A nanobody against a Clostridium nucleoside deaminase

A tyrosine projects from a helix near the N-terminus of the target, a nucleoside deaminase from Clostridium, and the starting nanobody surrounds it with both framework and loop residues. All structures and binding effects here are computed predictions, not experimental findings.

Target sequence: MAFSDEYFMLAAIEMAQYARDKGEDPFGAVLVYNAQIVHKSYDRSIELCDPTFHAELALISEYCRLNHKFNLQGYSLYSSAEPCVMCSGSIKWARISKVIFSVSQSMLQQMSGGRTKPSCDSILNTGKKKIEVIGPFMSDEGLKVFDGYTFIPKNDRIK

Starting nanobody: EVQLQASGGGFVQPGGSLRLSCAASGANVRSSIMGWFRQAPGKEREFVSAIYVSDPNRHYYADSVKGRFTISRDNSKNTVYLQMNSLRAEDTATYYCAWLVLEDPFTARLYWGQGTQVTVSS

Folding the sequences together gives this model.
């Protein structure tokens, strides 16, 4: 039972604020197993010059390599924002059982002016096996990391 | 080891007030979240409120307590408070403070205090 969902989401949101403070887009995520945060990550695509280093993908990739884990069944992923297509694919590949996200893709689109993007639920649940998707969750809190934030294309920030 | 000392529970009539406090031993950690949970008999532990140590203006409340409970923090004492007003019978529970420390590069540590009993009854 997820009686700590709020606390884990607050942690993911703090990782998003941490990303913003370092000059990254404000995205953060935590990986939870047995009611414990076992890994955390934030967007570091600018720092590492790696367009795939989104909070969710990095979280999965780092944890699996460091812990010699290939299958994350029974794990929950909390993300400050709805996973994109790339990150949703990584969640599906890792077999994560549950995804909770705060700020939806439609909320991000309203702020950034971007195009409509597929929901992570539609990507995650194309097969027989269901992945539990919860969101938006605590979106008023998740949105605060974007107060006064201007989306700048990453190519304009790489030096 | 980190110890969390929660206090301030007691018996109160409906409509009354109590103030809970929770002091964390050890160093103040900016990248952390302090908060309160409660568990009534026969129910699951539920989130009540949380506050960011880095920015006390960033705080959150469960819908069931919004407008009645106020969380605050004394930076100098590494202590979190929960002011509980307009108490109701359904607020009867054991209240637990929690401290989520995020300073580790990859993981986090979650600490729980011993509970303090709040009983709201005529």
């Amino acid at each position: 039972m997820a009686f700590s969902d709020e606390y884990f989401m607050l942690a993911a949101i703090e990782m998003a604020q941490y990303a913003r403070d370092k000059g990254e887009d404000p995205f953060g995520a935590v990986l939870v197993y047995n009611a414990q945060i076992v890994h955390k990550s934030y967007d570091r695509s600018i720092e590492l010059c790696d367009p795939t280093f989104h909070a969710e993908l990095a979280l999965i990739s780092e944890y699996c390599r460091l812990n010699h884990k290939f299958n994350l069944q029974g794990y929950s992923l909390y993300s400050s924002a709805e996973p994109c297509v790339m990150c949703s694919g990584s969640i599906k590949w890792a077999r994560i059982s549950k995804v909770i996200f705060s700020v939806s893709q439609s909320m991000l689109q309203q702020m950034s002016g971007g195009r409509t993007k597929p929901s992570c639920d539609s990507i995650l649940n194309t097969g027989k096996k269901k992945i539990e998707v919860i969101g938006p969750f605590m979106s008023d809190e998740g949105l605060k990391v974007f107060d006064g934030y201007t989306f700048i294309p990453k190519n304009d920030r790489i030096k | 080891e980190v110890q969390l000392q929660a206090s301030g529970g007691g018996f109160v009539q409906p409509g009354g007030s109590l103030r809970l406090s929770c002091a964390a031993s050890g160093a103040n950690v900016r990248s952390s979240i302090m908060g309160w949970f409660r568990q009534a008999p026969g129910k699951e532990r539920e989130f009540v409120s949380a506050i960011y140590v880095s920015d006390p203006n960033r705080h959150y409340y469960a819908d069931s307590v919004k407008g009645r409970f106020t969380i605050s923090r004394d930076n100098s004492k590494n202590t979190v408070y929960l002011q509980m007003n307009s108490l109701r019978a359904e607020d009867t529970a054991t209240y637990y403070c929690a401290w989520l420390v995020l300073e580790d590069p990859f993981t986090a540590r979650l600490y729980w205090g011993q509970g303090t009993q709040v009983t709201v009854s005529s």

Numbering is sequential along each chain, with no antibody scheme, and residues belong to the binder unless marked as the target's. The tyrosine, target Tyr7, hydrogen-bonds to the backbone at Ile33, Gly35 and Ala98. Nearby, Tyr52 and Arg58 of CDR2 meet target Glu14, while CDR3 follows the target strand from Ile37 to Lys40. Each mutant is made from and compared with the reference, the best design so far.

Mutant 1. With Y52P/S54T in place, the binder is predicted to fall far short of the reference. Tyr52 rests against target Leu10 and Glu14 and hydrogen-bonds to that leucine's backbone. Proline has neither the reach nor a donor and keeps only the glutamate contact, while position 54 stays marginal. Losing the tyrosine is the likelier cause.

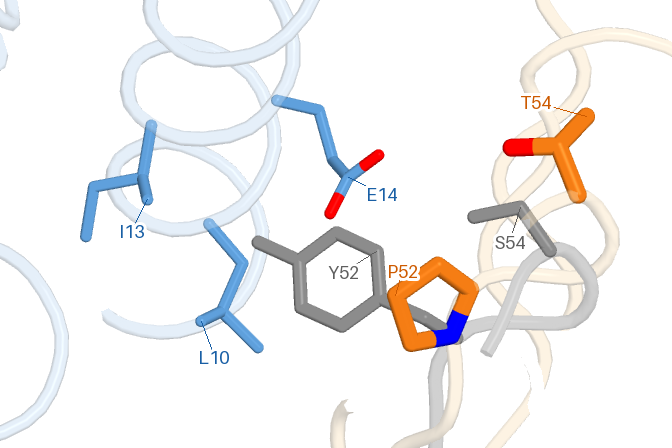
Y52P/S54T beside target Leu10, Ile13 and Glu14, with old side chains gray, new ones orange and target residues blue. In every panel, a dashed line is a polar contact in that particular model; the text goes by what most predictions agree on, which may be fewer bonds.

Mutant 2. In silico, the affinity of F106Y/L110I declines relative to the reference. In CDR3, Tyr106 keeps the phenylalanine's contacts with target His39 and Lys40 and adds target Leu66. Ile110, however, leaves target Tyr7 for target Phe8, so poorer enclosure of that tyrosine may outweigh the gain.

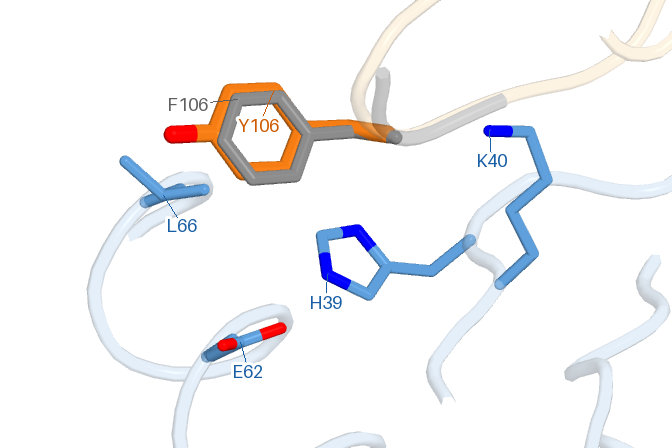
F106Y with target His39, Lys40, Glu62 and Leu66.

Mutant 3. Under Y52H/R58N/A108W, predicted affinity drops sharply. The substitutions shorten the aromatic at 52, remove the charge paired with target Glu14 and put a bulky ring where alanine meets target Ile37. The complex cannot be modelled reliably, so their separate effects are unknown.

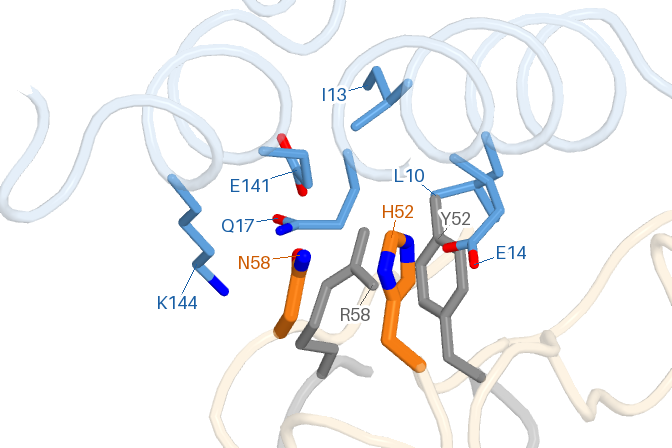
Y52H/R58N near target Leu10, Glu14, Glu141 and Lys144.

Mutant 4. For A98G/D104N/P105G, computed affinity declines. Gly98 keeps its backbone bond to target Tyr7 but lacks the methyl group that lies against it in the reference. The backbone bond to target Lys40 passes from position 104 to 105. Lost packing and a floppier CDR3 are both plausible costs.

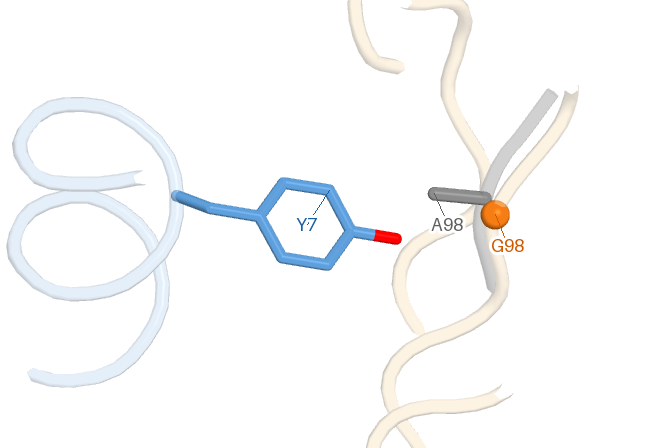
A98G beside target Tyr7.

Mutant 5. Next comes S54K/D104E, and the prediction is weaker binding. Lys54 forms no salt bridge with nearby target Glu14. Glu104 and Leu102 lose their backbone bonds to target Lys40 as Glu103 gains one, and Leu102 leaves target Ala11, suggesting a less snug CDR3.

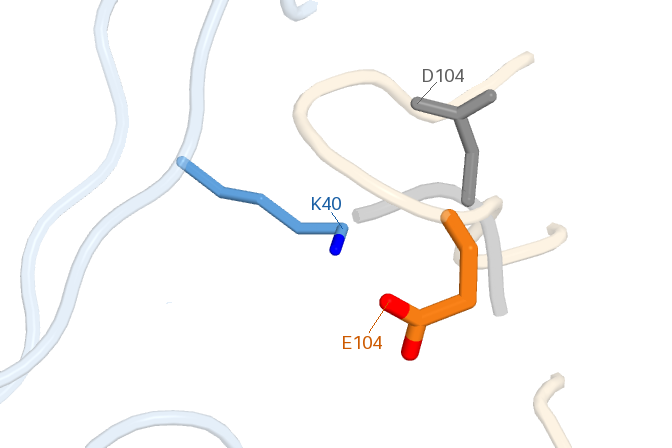
D104E beside target Lys40.

Mutant 6. With I33S/R58P/D104L in place, the binder is expected to underperform the reference badly, and its placement is uncertain. Ile33 of CDR1 normally covers target Tyr7, Leu10 and Ala11, a nonpolar patch ill suited to serine. Proline also removes Arg58's charge, and leucine replaces an aspartate beside target Lys40, so any of these could contribute.

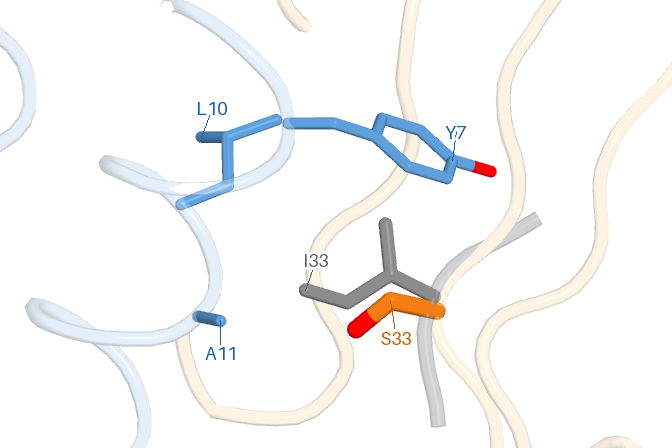
I33S laid onto the reference's pose, with target Tyr7, Leu10 and Ala11.

Mutant 7. In silico, the affinity of S54G/L102F is about on par with the reference. Gly54 gives up only a glancing contact. Phe102 keeps leucine's packing and adds target Met15 but loses the backbone bond to target Lys40, while target Tyr7 switches backbone partners. Gains and losses may cancel, and the starting design remains the reference.

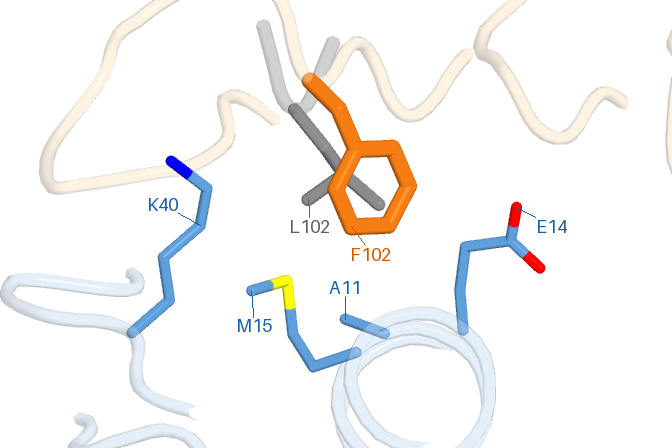
L102F among target Ala11, Glu14, Met15 and Lys40.

Mutant 8. Under Y52F/S54R/R58Y, modelled affinity goes down steeply. Arg54 takes over the salt bridge to target Glu14, and Tyr58 leans on target Lys144. Phe52 packs as tyrosine does but cannot bond to the backbone of target Leu10. The missing hydroxyl is therefore a suspect, though it is not tested alone.

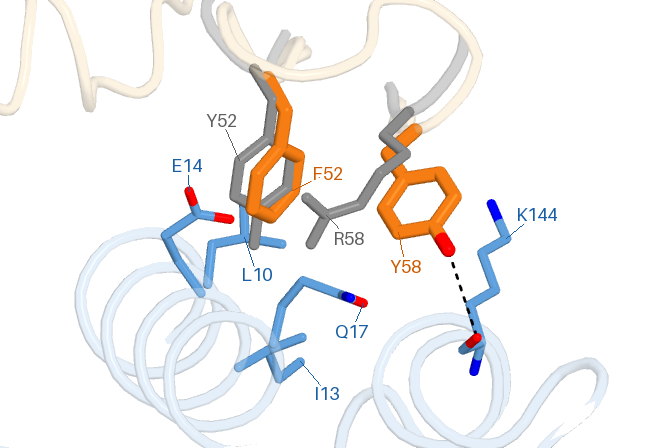
Y52F/R58Y with target Leu10, Glu14, Gln17 and Lys144.

Mutant 9. For G35F/F106E, predicted affinity declines greatly, and no dependable binding geometry emerges. Gly35 is close enough to target Tyr7 to bond through its backbone, so a ring there may crowd the pocket. Glutamate also removes the aromatic surface that meets target His39.

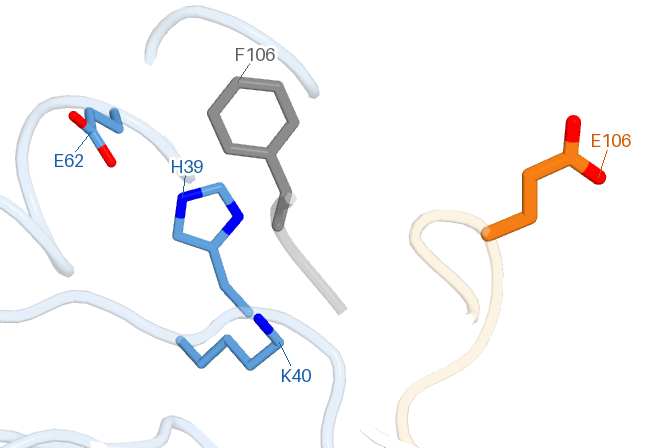
F106E overlaid on the reference's pose, with target His39, Lys40 and Glu62.

Mutant 10. The call for N28G/E103L/P105K is stronger predicted binding. Position 28 stays off the target, while Leu103 and Lys105 merely brush target Gln36 and Lys40. Elsewhere, Ala108 gains a backbone-to-backbone bond with target Ile37, Thr107 settles against target Val38, and Trp36 replaces Ile33 as a backbone partner of target Tyr7. Better pairing with the target strand may explain the gain, which comes despite losing Arg58's salt bridge. This mutant becomes the reference.

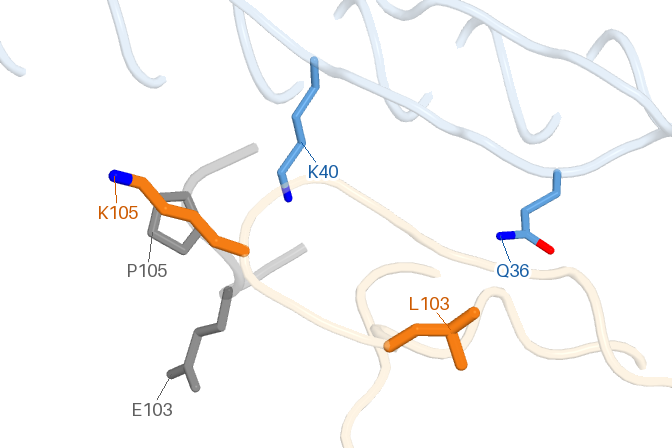
E103L/P105K with target Gln36 and Lys40.

Mutant 11. With G35A/T107D/L110W in place, the binder is predicted to trail the new reference by a wide margin. Its position on the target is unresolved. Larger residues at 35 and 110 may squeeze target Tyr7, and aspartate brings a charge where threonine meets nonpolar target Val38.

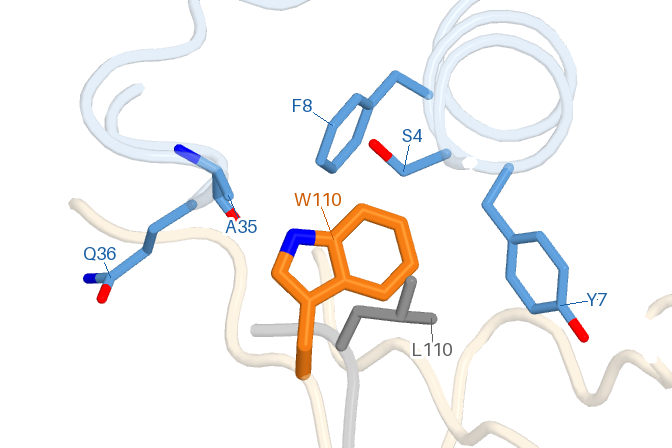
L110W superposed on the reference's pose, with target Ser4, Tyr7, Phe8 and Gln36.

Mutant 12. In silico, the affinity of I33Y/S54T/A108G falls far below the reference. Tyr33 gives up isoleucine's contact with target Tyr7 and bonds to the backbone of target Leu10, while Tyr52 loses that bond. Gly108 stays bonded to target Ile37 but no longer packs against it, and Thr54 makes no lasting contact. Both the helix and strand contacts seem to suffer.

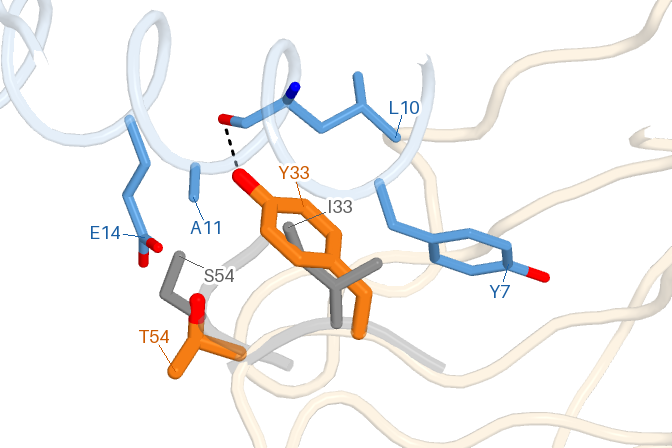
I33Y/S54T with target Tyr7, Leu10, Ala11 and Glu14.

Mutant 13. Under Y52L/L103E/F106Y, expected affinity goes down markedly. Leu52 loses both the packing and the hydrogen bond at target Leu10. Glu103 makes no stable contact, and Arg109 loses its bond to target Gln36. Tyr106 again reaches target Leu66, and CDR3 gains backbone bonds to target Lys40, apparently without compensating.

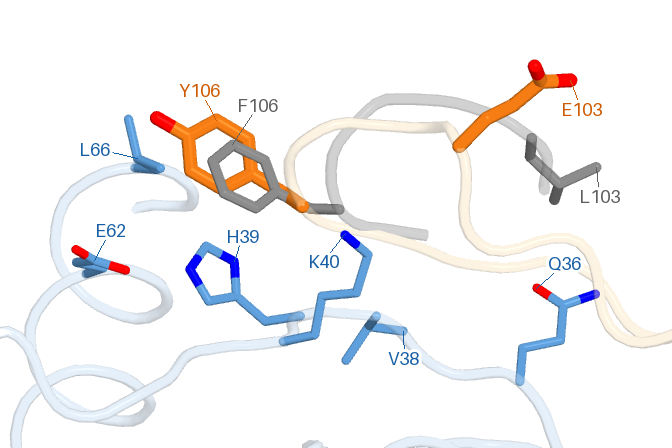
L103E/F106Y with target Gln36, His39, Lys40 and Leu66.

Mutant 14. For Y52F/A98H/L110N, computed affinity declines severely. Phe52 again lacks the bond to target Leu10. His98 hydrogen-bonds to target Tyr7, but the backbone bonds holding that tyrosine disappear, and Asn110 leaves it to bond with the backbone of target Ile37. A disturbed pocket probably adds to the loss at 52.

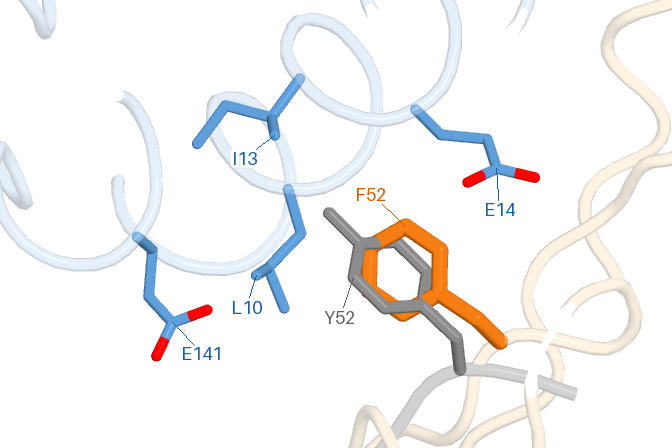
Y52F with target Leu10, Ile13, Glu14 and Glu141.

Mutant 15. Next comes S31A/D104S, and the prediction is enhanced binding. Neither position, in CDR1 and CDR3 respectively, touches the target consistently before or after, so the contacts do not explain the gain. Both substitutions are carried into the reference.

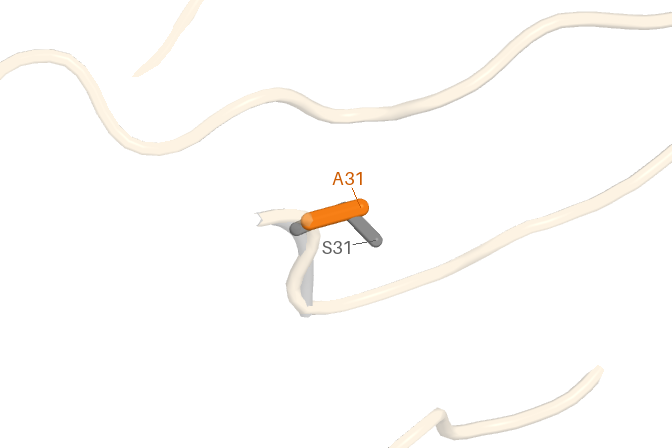
S31A, with no target residue near enough to draw.

Mutant 16. With I33Y/H59K in place, the binder is predicted to perform far worse than the reference. Position 59 remains peripheral, near target Glu141. Tyr33 leaves target Tyr7 and Ala11 and hydrogen-bonds to target Leu10 and Glu14, while Tyr52 loses its hold on that leucine. As in mutant 12, the two binder tyrosines seem to compete for one site.

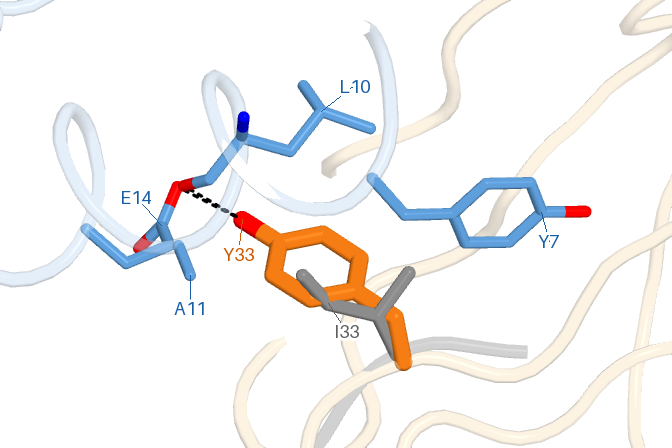
I33Y with target Tyr7, Leu10, Ala11 and Glu14.

The best design overall is mutant 15, which carries N28G/S31A/E103L/D104S/P105K and is predicted to bind far better than the start, with a confidently modelled interface.

Final sequence: EVQLQASGGGFVQPGGSLRLSCAASGAGVRASIMGWFRQAPGKEREFVSAIYVSDPNRHYYADSVKGRFTISRDNSKNTVYLQMNSLRAEDTATYYCAWLVLLSKFTARLYWGQGTQVTVSS

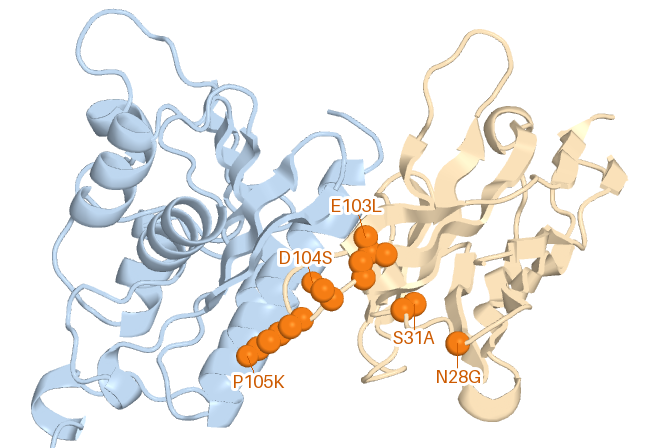
The whole final complex, with the target pale blue, the binder pale orange and side chains that differ from the start as orange spheres.

The predictions favor a close-fitting, largely nonpolar pocket for target Tyr7, lined by Ile33, Phe47, Ala98 and Leu110, with backbone available to bond its hydroxyl. They favor aliphatic side chains at 33 and 110, glycine at 35 and alanine at 98. At 52 they favor tyrosine, whose ring covers target Leu10 and Glu14 while its hydroxyl reaches the helix backbone. Every mutant replacing it fares far worse, although each carries other substitutions too. Phe37, Arg45 and Trp112 surround target Phe3, and Tyr60 meets target Leu10, but these framework positions are untested.

Along the target strand, the predictions favor a CDR3 with Phe106 on target His39, Thr107 on target Val38, Ala108 paired with target Ile37 and Arg109 bonded to target Gln36. The gains come from grouped substitutions at positions with little or no direct contact. The predictions thus favor varying the periphery, while avoiding bulky or polar replacements around target Tyr7 and any new contact that costs Tyr52 its hydrogen bond.